Mutating a minibinder against the endoribonuclease YbeY

The target was endoribonuclease YbeY from Cyanobacteriota.

Target sequence: MMIASDPVIDLNVQDAFAVNSNQAQTYISSQTWKKWFQIWGITLLSYLPVASTYELTLRLTGDQEIHSLNAQYRQKNQPTDVLAFATLEWDFPKITDEPDSSEPLYIGDIIISVETAQKQAQQQGHSLQRELPWLASHGFLHLLGWDHPDEQSLQKMLQQQETLLKIVGL

Starting binder sequence: MIDREVLEEALEIAEEVREASGNPDVEVIFYIRDGRIVAYYTTGGPRPPDPASDDDKVLIATFHNGRLRLKVLR

Computed backbone of the complex, before any changes:
């Protein structure tokens, strides 16, 4: 009998949206983010190469930083709600002395503008506490290789995001 | 998804840029459209005249201590 333990989803949460205010109750705690991403990672494990640990970063920032990133990499002079930098190095052939699936696998970075998320939540009539995981799940799917070049793929991606939110009680 | 042949072409270009610049930590950004590299540039260098189109895949090759890392911006 071969029993594998669930892999670890090691999320590094960077809250760079520094609001010197008493609004911590409005934002999701690092521990909640880590719990959610562990659940999401296990749910979508089939989209990842086999590893014991998967690492990623969730960075919460503002419009200025995400605008600068969008300008740097796409030459677009506008903020966006989420950017995802998906790592490809596990798909790239290289000469190594030995493959080692016990090493942590870095899958990428998710960058969210909290300011854009606030505007979108208001426009859609729901809380920031719902909008942020919606954007984070969107970014996570991009790290796993999901994309939406047409309407059918977009609907599949949106449906998966709904599933991910439901699994964590949202 | 980026075709393996396109990834290998991007790696070759990135290595040539690294050698030409003499910068061991160069970052090369590629715009990929319809399965082809349509532009590339380095951070701090001249940029291509046109921004990425919405359908472009943006591939980023970063050298850190001589080790190559590849990322796609989505």
């Amino acid at each position: 009998m071969m029993i594998a333990s669930d892999p670890v989803i090691d999320l590094n949460v960077q809250d760079a949206f520094a609001v010197n205010s008493n609004q911590a109750q409005t934002y999701i705690s690092s521990q909640t983010w880590k719990k959610w991403f562990q659940i999401w990672g296990i749910t979508l494990l089939s989209y990842l190469p086999v590893a014991s640990t998967y690492e990623l970063t969730l960075r919460l920032t503002g419009d200025q930083e995400i605008h600068s990133l969008n300008a740097q990499y796409r030459q677009k002079n506008q903020p966006t709600d989420v950017l995802a930098f998906a790592t490809l190095e596990w798909d790239f052939p290289k000469i190594t002395d030995e493959p080692d699936s016990s090493e942590p696998l870095y899958i990428g970075d998710i960058i969210i503008s909290v300011e854009t998320a606030q505007k979108q939540a208001q426009q859609q009539g729901h809380s920031l506490q719902r909008e942020l995981p919606w954007l984070a799940s969107h970014g996570f799917l991009h790290l796993l290789g999901w994309d939406h070049p047409d309407e059918q793929s977009l609907q599949k991606m949106l449906q998966q995001q709904e599933t991910l939110l439901k699994i964590v009680g949202l | 998804m980026i075709d393996r042949e396109v990834l290998e072409e991007a790696l070759e270009i990135a290595e040539e840029v690294r050698e030409a610049s003499g910068n061991p930590d160069v970052e090369v950004i590629f715009y990929i459209r319809d399965g082809r590299i349509v532009a590339y540039y380095t951070t701090g260098g001249p940029r291509p005249p046109d921004p990425a189109s919405d359908d472009d895949k943006v591939l980023i090759a970063t050298f850190h201590n001589g080790r190559l890392r590849l990322k796609v911006l989505r």

All structures and binding effects described here were computed, and none was measured in a laboratory.

The first candidate carried p.Asp50Pro, in a binder loop where the backbone of Asp50 hydrogen-bonded to target Gln75. Predicted affinity was lower, and the starting design remained the current lead. Proline kept that bond, so the contacts did not explain the drop.

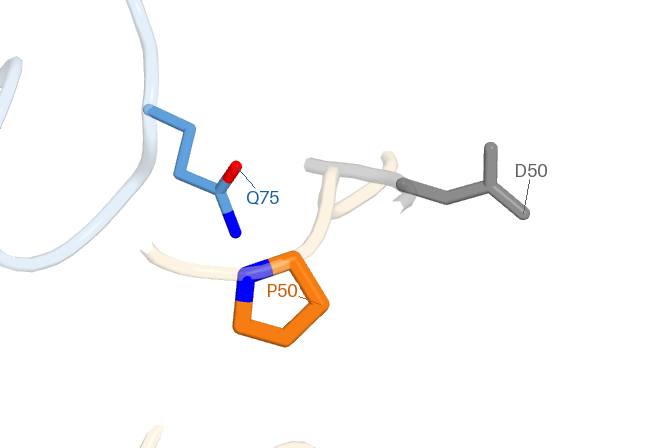
The p.Asp50Pro site near target Gln75, with the old binder overlaid on the new pose, the old side chain gray, the new one orange and target residues blue. Only one of the repeated predictions is pictured each time, with dashes for its possible hydrogen bonds; a bond that most other predictions lack is treated as absent in the text.

The second candidate combined p.Ile2Thr, p.Ala52Pro, p.Val58Pro and p.Leu70Phe. Ile2 had no stable contact, Ala52 hydrogen-bonded through its backbone to target Arg74 and Lys76, Val58 grazed target Tyr73 and Arg74, and Leu70 lay against target Leu88 and Phe92. Predicted affinity fell sharply. Phe70 preserved leucine's contacts, but Pro52 made none, and the binder lost hydrogen bonds to target Gln75 and a salt bridge to target Asp147. Proline cannot donate a backbone hydrogen bond, which may have contributed, though no mutation was tested alone.

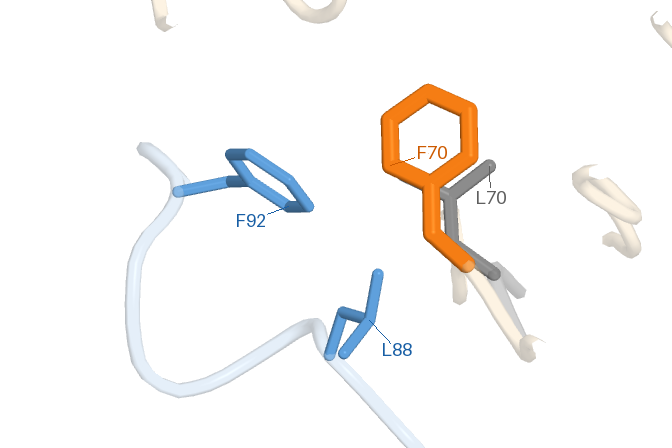
The p.Leu70Phe site with target Leu88 and Phe92.

Next came p.Glu27Asp, p.Tyr41His, p.Val58Phe and p.Val72Ile. Glu27 hydrogen-bonded to target Tyr73, and Tyr41 to the backbone of target Gln72 and Tyr73. Val58 was peripheral, while Val72 paired its backbone with target Ala86 and touched target Leu88. Predicted affinity was much lower. The model could not place this binder reliably, leaving no new contacts to interpret.

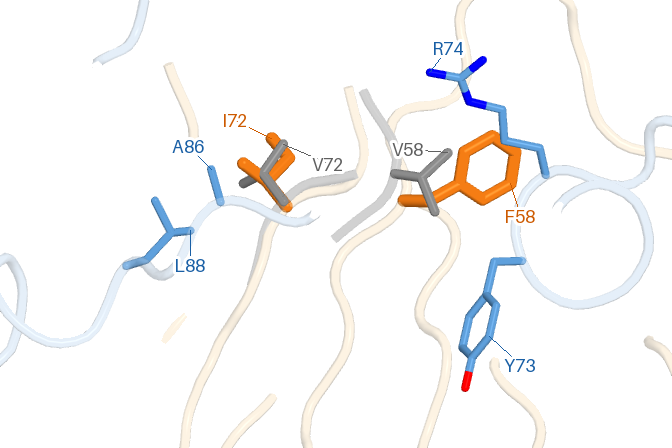
The p.Val72Ile and p.Val58Phe sites with target Tyr73, Arg74, Ala86 and Leu88.

The fourth candidate made only p.Leu68Val, in the binder's last strand, where leucine brushed target Glu89. Predicted affinity dropped steeply, and the binding pose became uncertain. So faint an original contact offered no explanation.

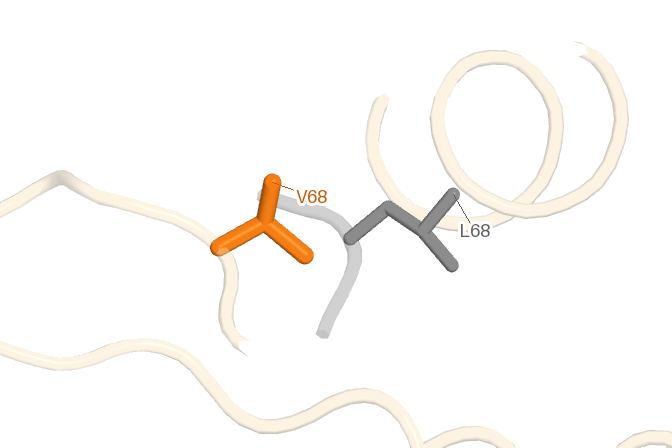
The p.Leu68Val site, with no target residue near enough to be drawn.

The fifth candidate brought together p.Glu27Asp, p.Ile60Arg, p.Leu68Ala and p.Lys71Asn. Glu27 and Ile60 both met target Tyr73, with Ile60 also against target Phe85. Leu68 grazed target Glu89, and Lys71 formed a salt bridge with target Asp109. Predicted affinity was again far lower, with no dependable pose. Putting a charge between aromatic rings at position 60 could have been costly, but the other mutations confounded that reading.

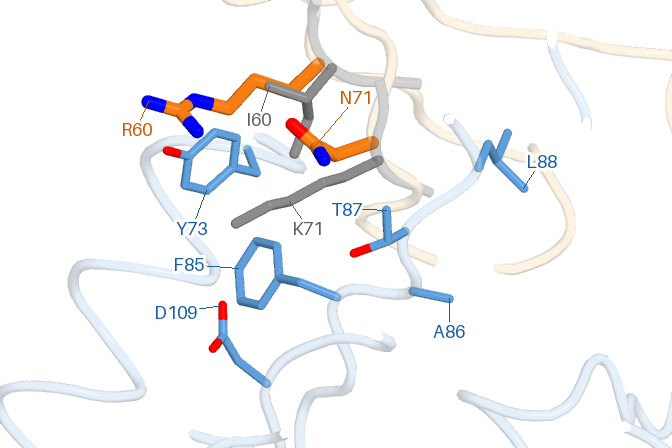
The p.Lys71Asn and p.Ile60Arg sites, overlaid on the earlier pose, with target Tyr73, Phe85, Ala86, Thr87, Leu88 and Asp109.

The sixth candidate introduced p.Thr62Arg, p.Lys71Tyr and p.Val72Arg. Thr62 had no lasting contact, Lys71 paired with target Asp109, and Val72 met target Ala86 and Leu88. Predicted affinity was higher, and this became the current lead. Arg62 hydrogen-bonded to target Tyr73, while Tyr71 exchanged the salt bridge for packing against target Phe85 and Ala86. Arg72 kept valine's contacts and added a salt bridge to target Asp147. Arginine plausibly suited that position because its long stem can cover a nonpolar neighbour while its tip reaches an acid, although the gain belonged to the whole set.

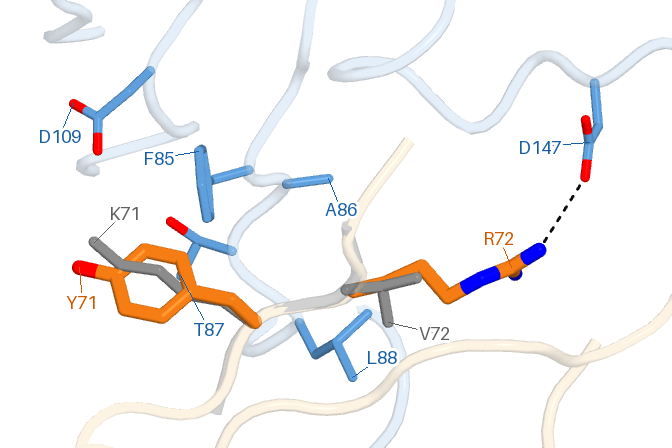
The p.Val72Arg and p.Lys71Tyr sites with target Phe85, Ala86, Thr87, Leu88, Asp109 and Asp147.

The seventh candidate tested p.Tyr31Thr in the binder's first strand. Tyr31 hydrogen-bonded to target Gln75 and the backbone of target Tyr73, and leaned on target Arg74. The mutation lowered predicted affinity and was dropped. Thr31 only skimmed target Gln75, and binder residues 50 and 52 lost backbone bonds too. Threonine has a hydroxyl, but probably lacked the reach to use it here.

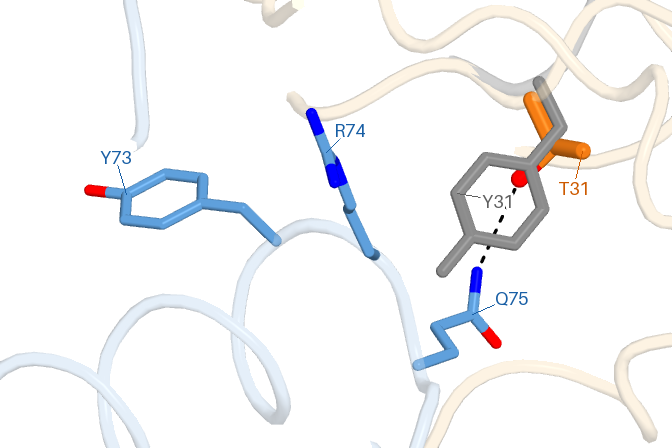
The p.Tyr31Thr site with target Tyr73, Arg74 and Gln75.

The eighth candidate changed the binder's final residue with p.Arg74Tyr. The arginine paired its backbone with target Ala84 and rested against target His142. Predicted affinity rose, making this the current lead. Tyr74 retained both interactions and also lay against target Ala86 and Asp147. The broad ring probably fitted this patch more fully, enough to outweigh backbone bonds lost at binder residues 50 and 52.

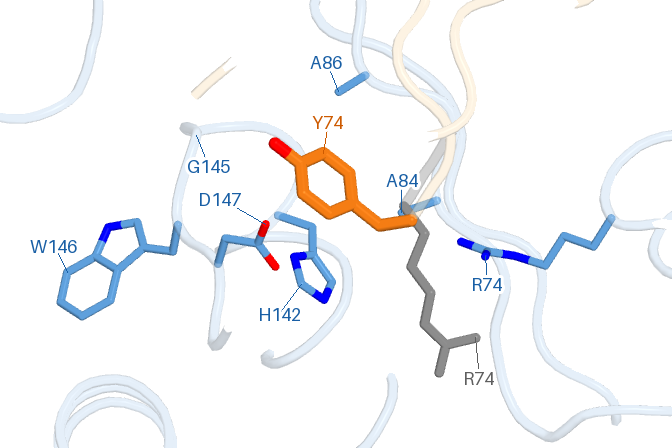
The p.Arg74Tyr site with target Arg74, Ala84, Ala86, His142, Gly145, Trp146 and Asp147.

The ninth candidate joined p.Leu7Trp, p.Glu8Trp, p.Ile60Phe and p.Tyr74Arg. Leu7 and Glu8, in the binder's helix, touched target Phe92. Ile60 met target Tyr73 and Phe85, and Tyr74 covered target Ala86, His142 and Asp147. Predicted affinity was far lower. Trp7 and Phe60 kept their partners, but Trp8 had none, and the binder shifted, losing contacts from Leu11, Glu27 and Tyr31. The added bulk may have displaced it, and the reversal at position 74 removed a ring that had helped on its own.

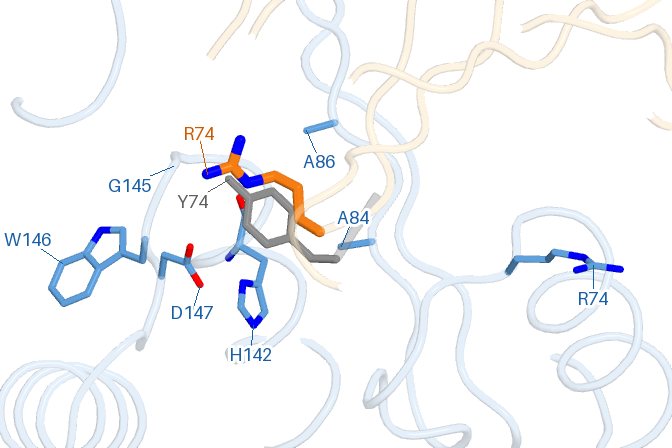
The p.Tyr74Arg site with target Arg74, Ala84, Ala86, His142, Gly145, Trp146 and Asp147.

The tenth candidate carried p.Tyr41Phe, p.Thr43Val, p.Asp50Pro and p.Leu68Val. Tyr41 hydrogen-bonded to the backbone of target Gln72, which Thr43 just reached. Asp50 no longer had a stable contact, and Leu68 brushed target Glu89 and Ile95. Predicted affinity increased, and all these mutations passed into the current lead. Phe41 gave up the hydrogen bond, Val43 settled against target Gln72, Pro50 grazed target Gln75, and Val68 made no lasting contact. Binder Pro49 gained packing against target Gln75, and binder Tyr71 against target Thr87. A snugger fit may have helped, but no mutation could be singled out. Both p.Asp50Pro and p.Leu68Val had lowered predicted affinity in the starting design, so their effects apparently depended on the surrounding sequence.

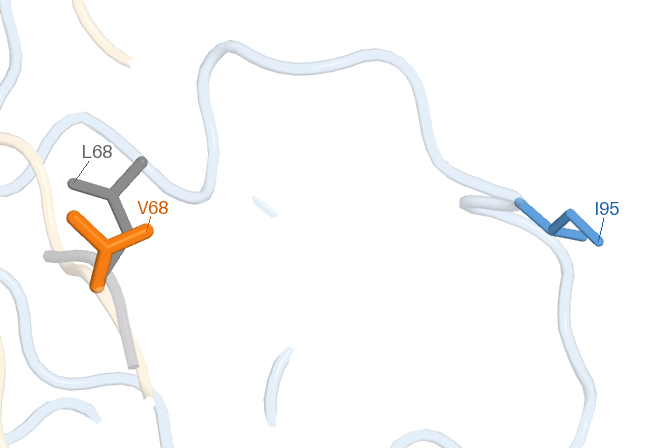
The p.Leu68Val site with target Ile95.

The eleventh candidate added p.Arg4Tyr, p.Phe41Leu, p.Leu59Thr and p.Leu73Ile. Arg4 had no regular partner, Phe41 lightly touched target Gln72 and Gln75, and Leu59 skimmed target Leu88. Leu73 nestled among target Tyr73, Arg74, Leu83 and Phe85. A large fall in predicted affinity followed. Tyr4 reached target Asp91 and Phe92, but Ile73 missed target Leu83, and binder Arg72 lost its salt bridge. Isoleucine branches closer to the backbone than leucine and may have filled the pocket less well.

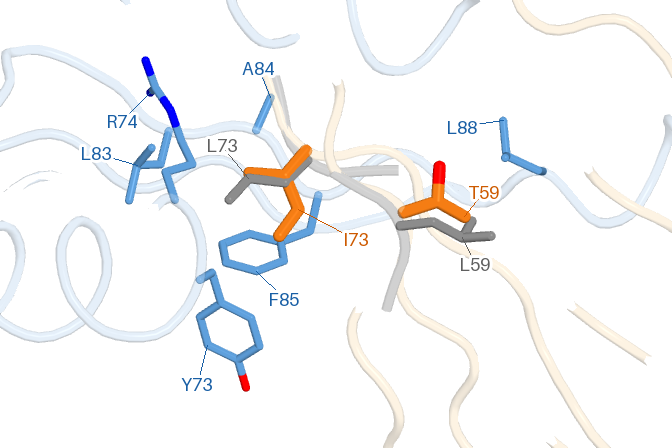
The p.Leu73Ile and p.Leu59Thr sites with target Tyr73, Arg74, Leu83, Ala84, Phe85 and Leu88.

The twelfth candidate made p.Ala61Phe, at a strand position with no consistent target contact. Predicted affinity was essentially unchanged, and the current lead stood. Phe61 reached target Ile95, and binder Glu8 and Tyr31 gained contacts, so additional contacts alone did not guarantee a gain.

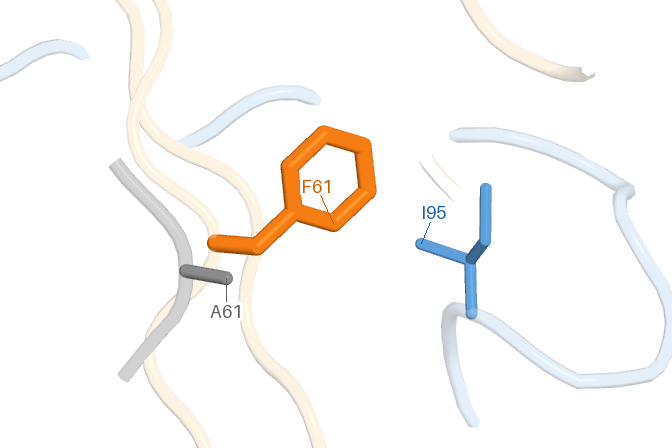
The p.Ala61Phe site with target Ile95.

The thirteenth candidate combined p.Leu7Ile, p.Tyr71His and p.Leu73Tyr. Leu7 touched target Leu88, Tyr71 spanned target Phe85, Ala86 and Thr87, and Leu73 occupied the pocket by target Leu83. Predicted affinity came out much lower. Ile7 added target Trp90, and His71 hydrogen-bonded to target Thr87 but left target Ala86. The binder's new Tyr73 kept the pocket contacts and hydrogen-bonded to target Asn70. These contacts did not account for the loss, though burying more polar side chains might have carried a cost.

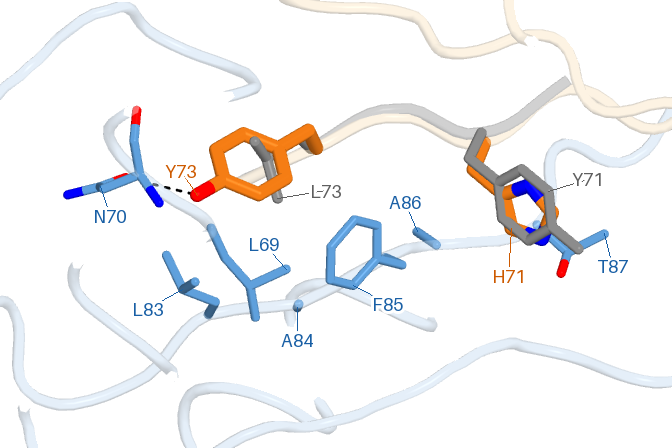
The p.Leu73Tyr and p.Tyr71His sites with target Leu69, Asn70, Leu83, Ala84, Phe85, Ala86 and Thr87.

The fourteenth candidate had p.Ile29Val, p.Tyr31Ile and p.Leu70Ile. Ile29 lay against target Tyr73, Tyr31 hydrogen-bonded to target Tyr73 and Gln75, and Leu70 met target Leu88 through both backbone and side chain. Predicted affinity declined. Val29 held its contact and Ile70 kept its backbone bond while moving its side chain to target Trp90, but Ile31 made no stable contact. This echoed the threonine result, suggesting again that position 31 needed tyrosine's reach.

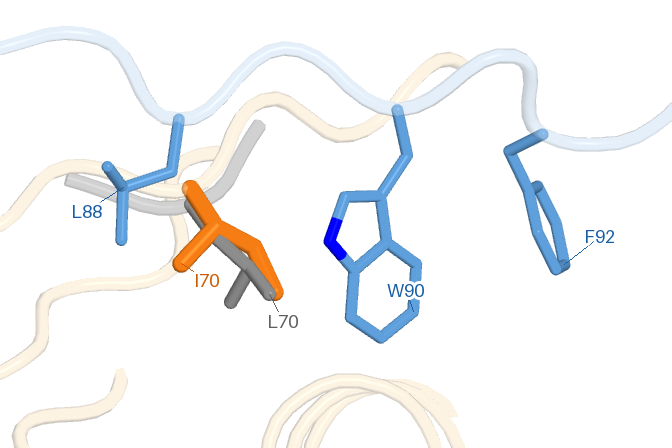
The p.Leu70Ile site with target Leu88, Trp90 and Phe92.

The fifteenth candidate comprised p.Phe41Leu, p.Arg69Gln, p.Leu70Gln and p.Tyr71Glu. Phe41 grazed target Gln72 and Gln75, and Arg69 grazed target Tyr106, while Leu70 and Tyr71 together covered target Phe85 through Leu88. Predicted affinity was far lower, and no trustworthy pose emerged. Polar replacements may have suited that largely nonpolar strand poorly, and Glu71 might also have been repelled by target Asp109.

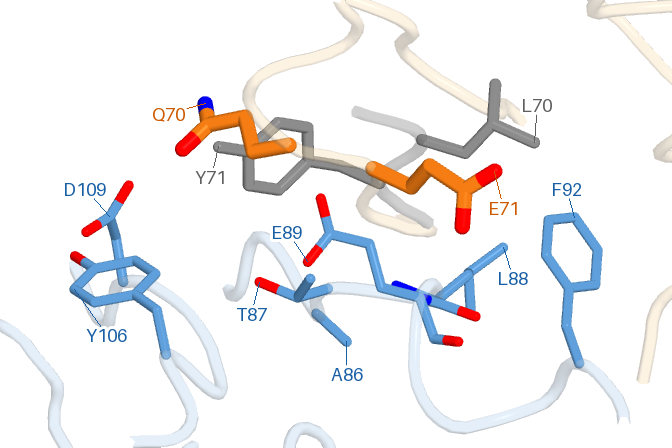
The p.Leu70Gln and p.Tyr71Glu sites, overlaid on the earlier pose, with target Ala86, Thr87, Leu88, Glu89, Phe92, Tyr106 and Asp109.

The sixteenth candidate brought p.Arg4Phe, p.Arg69Asn, p.Leu70Tyr and p.Tyr74Ser. Arg4 had no stable contact, Arg69 brushed target Tyr106, Leu70 met target Leu88, and Tyr74 covered target Ala86, His142 and Asp147. Predicted affinity sank markedly. Phe4 found no partner, Asn69 skimmed target Glu89, and Tyr70 kept leucine's contacts. Ser74 still paired with target Ala84 and touched target His142, but lost target Ala86 and Asp147. Removing the ring was a plausible contributor, though it was not isolated here.

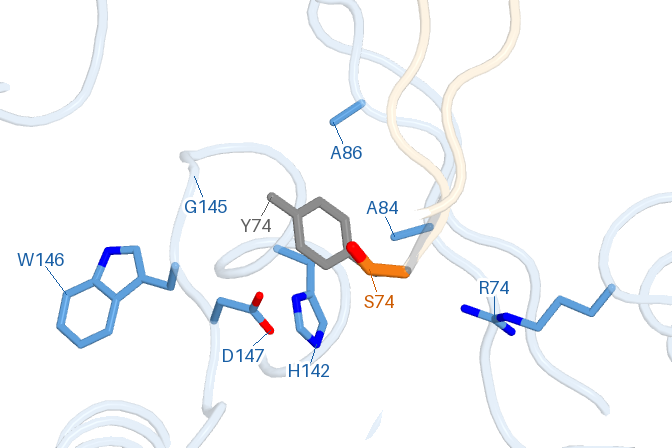
The p.Tyr74Ser site with target Arg74, Ala84, Ala86, His142, Gly145, Trp146 and Asp147.

The best design overall was the tenth candidate, with a confidently modelled interface and much higher predicted affinity than the start. It carried p.Tyr41Phe, p.Thr43Val, p.Asp50Pro, p.Thr62Arg, p.Leu68Val, p.Lys71Tyr, p.Val72Arg and p.Arg74Tyr.

Final binder sequence: MIDREVLEEALEIAEEVREASGNPDVEVIFYIRDGRIVAYFTVGGPRPPPPASDDDKVLIARFHNGRVRLYRLY

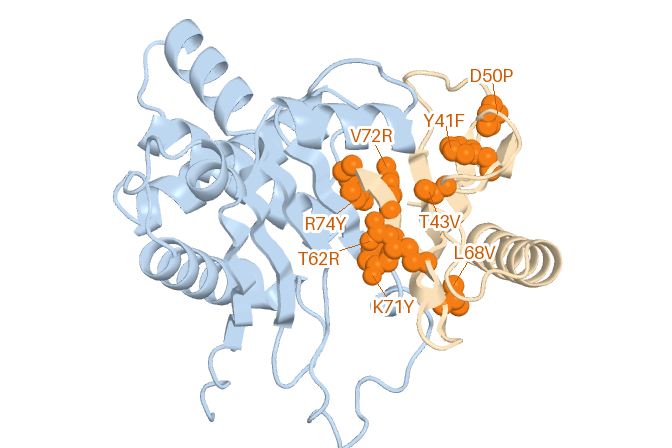
The final complex, with the target pale blue, the binder pale orange and side chains that differ from the start shown as orange spheres.

For this target, the predictions favored a binder strand whose positions 70, 72 and 74 paired through their backbones with target Leu88, Ala86 and Ala84. Along it, they favored leucine at 70 against target Leu88, tyrosine at 71 over target Phe85 to Thr87, arginine at 72 reaching target Asp147, leucine at 73 in the pocket by target Leu83, and tyrosine at 74 against target His142. Binder Glu27, Ile29, Ile60 and Arg62 surrounded target Tyr73, and binder Tyr31 hydrogen-bonded to its backbone and to target Gln75. At the edges, binder Leu7 and Leu11 covered target Leu88 and Phe92, and binder Asp54 paired with target Lys76.

Evidence from single mutations was clearest for the tyrosines at binder positions 31 and 74, where the predictions argued against shorter side chains at the first and a return to arginine at the second. More tentatively, since these came in groups, they argued against replacing binder Leu73, putting small or polar residues in place of Leu70, Tyr71 or Tyr74, and adding bulk at positions 7, 8 and 60.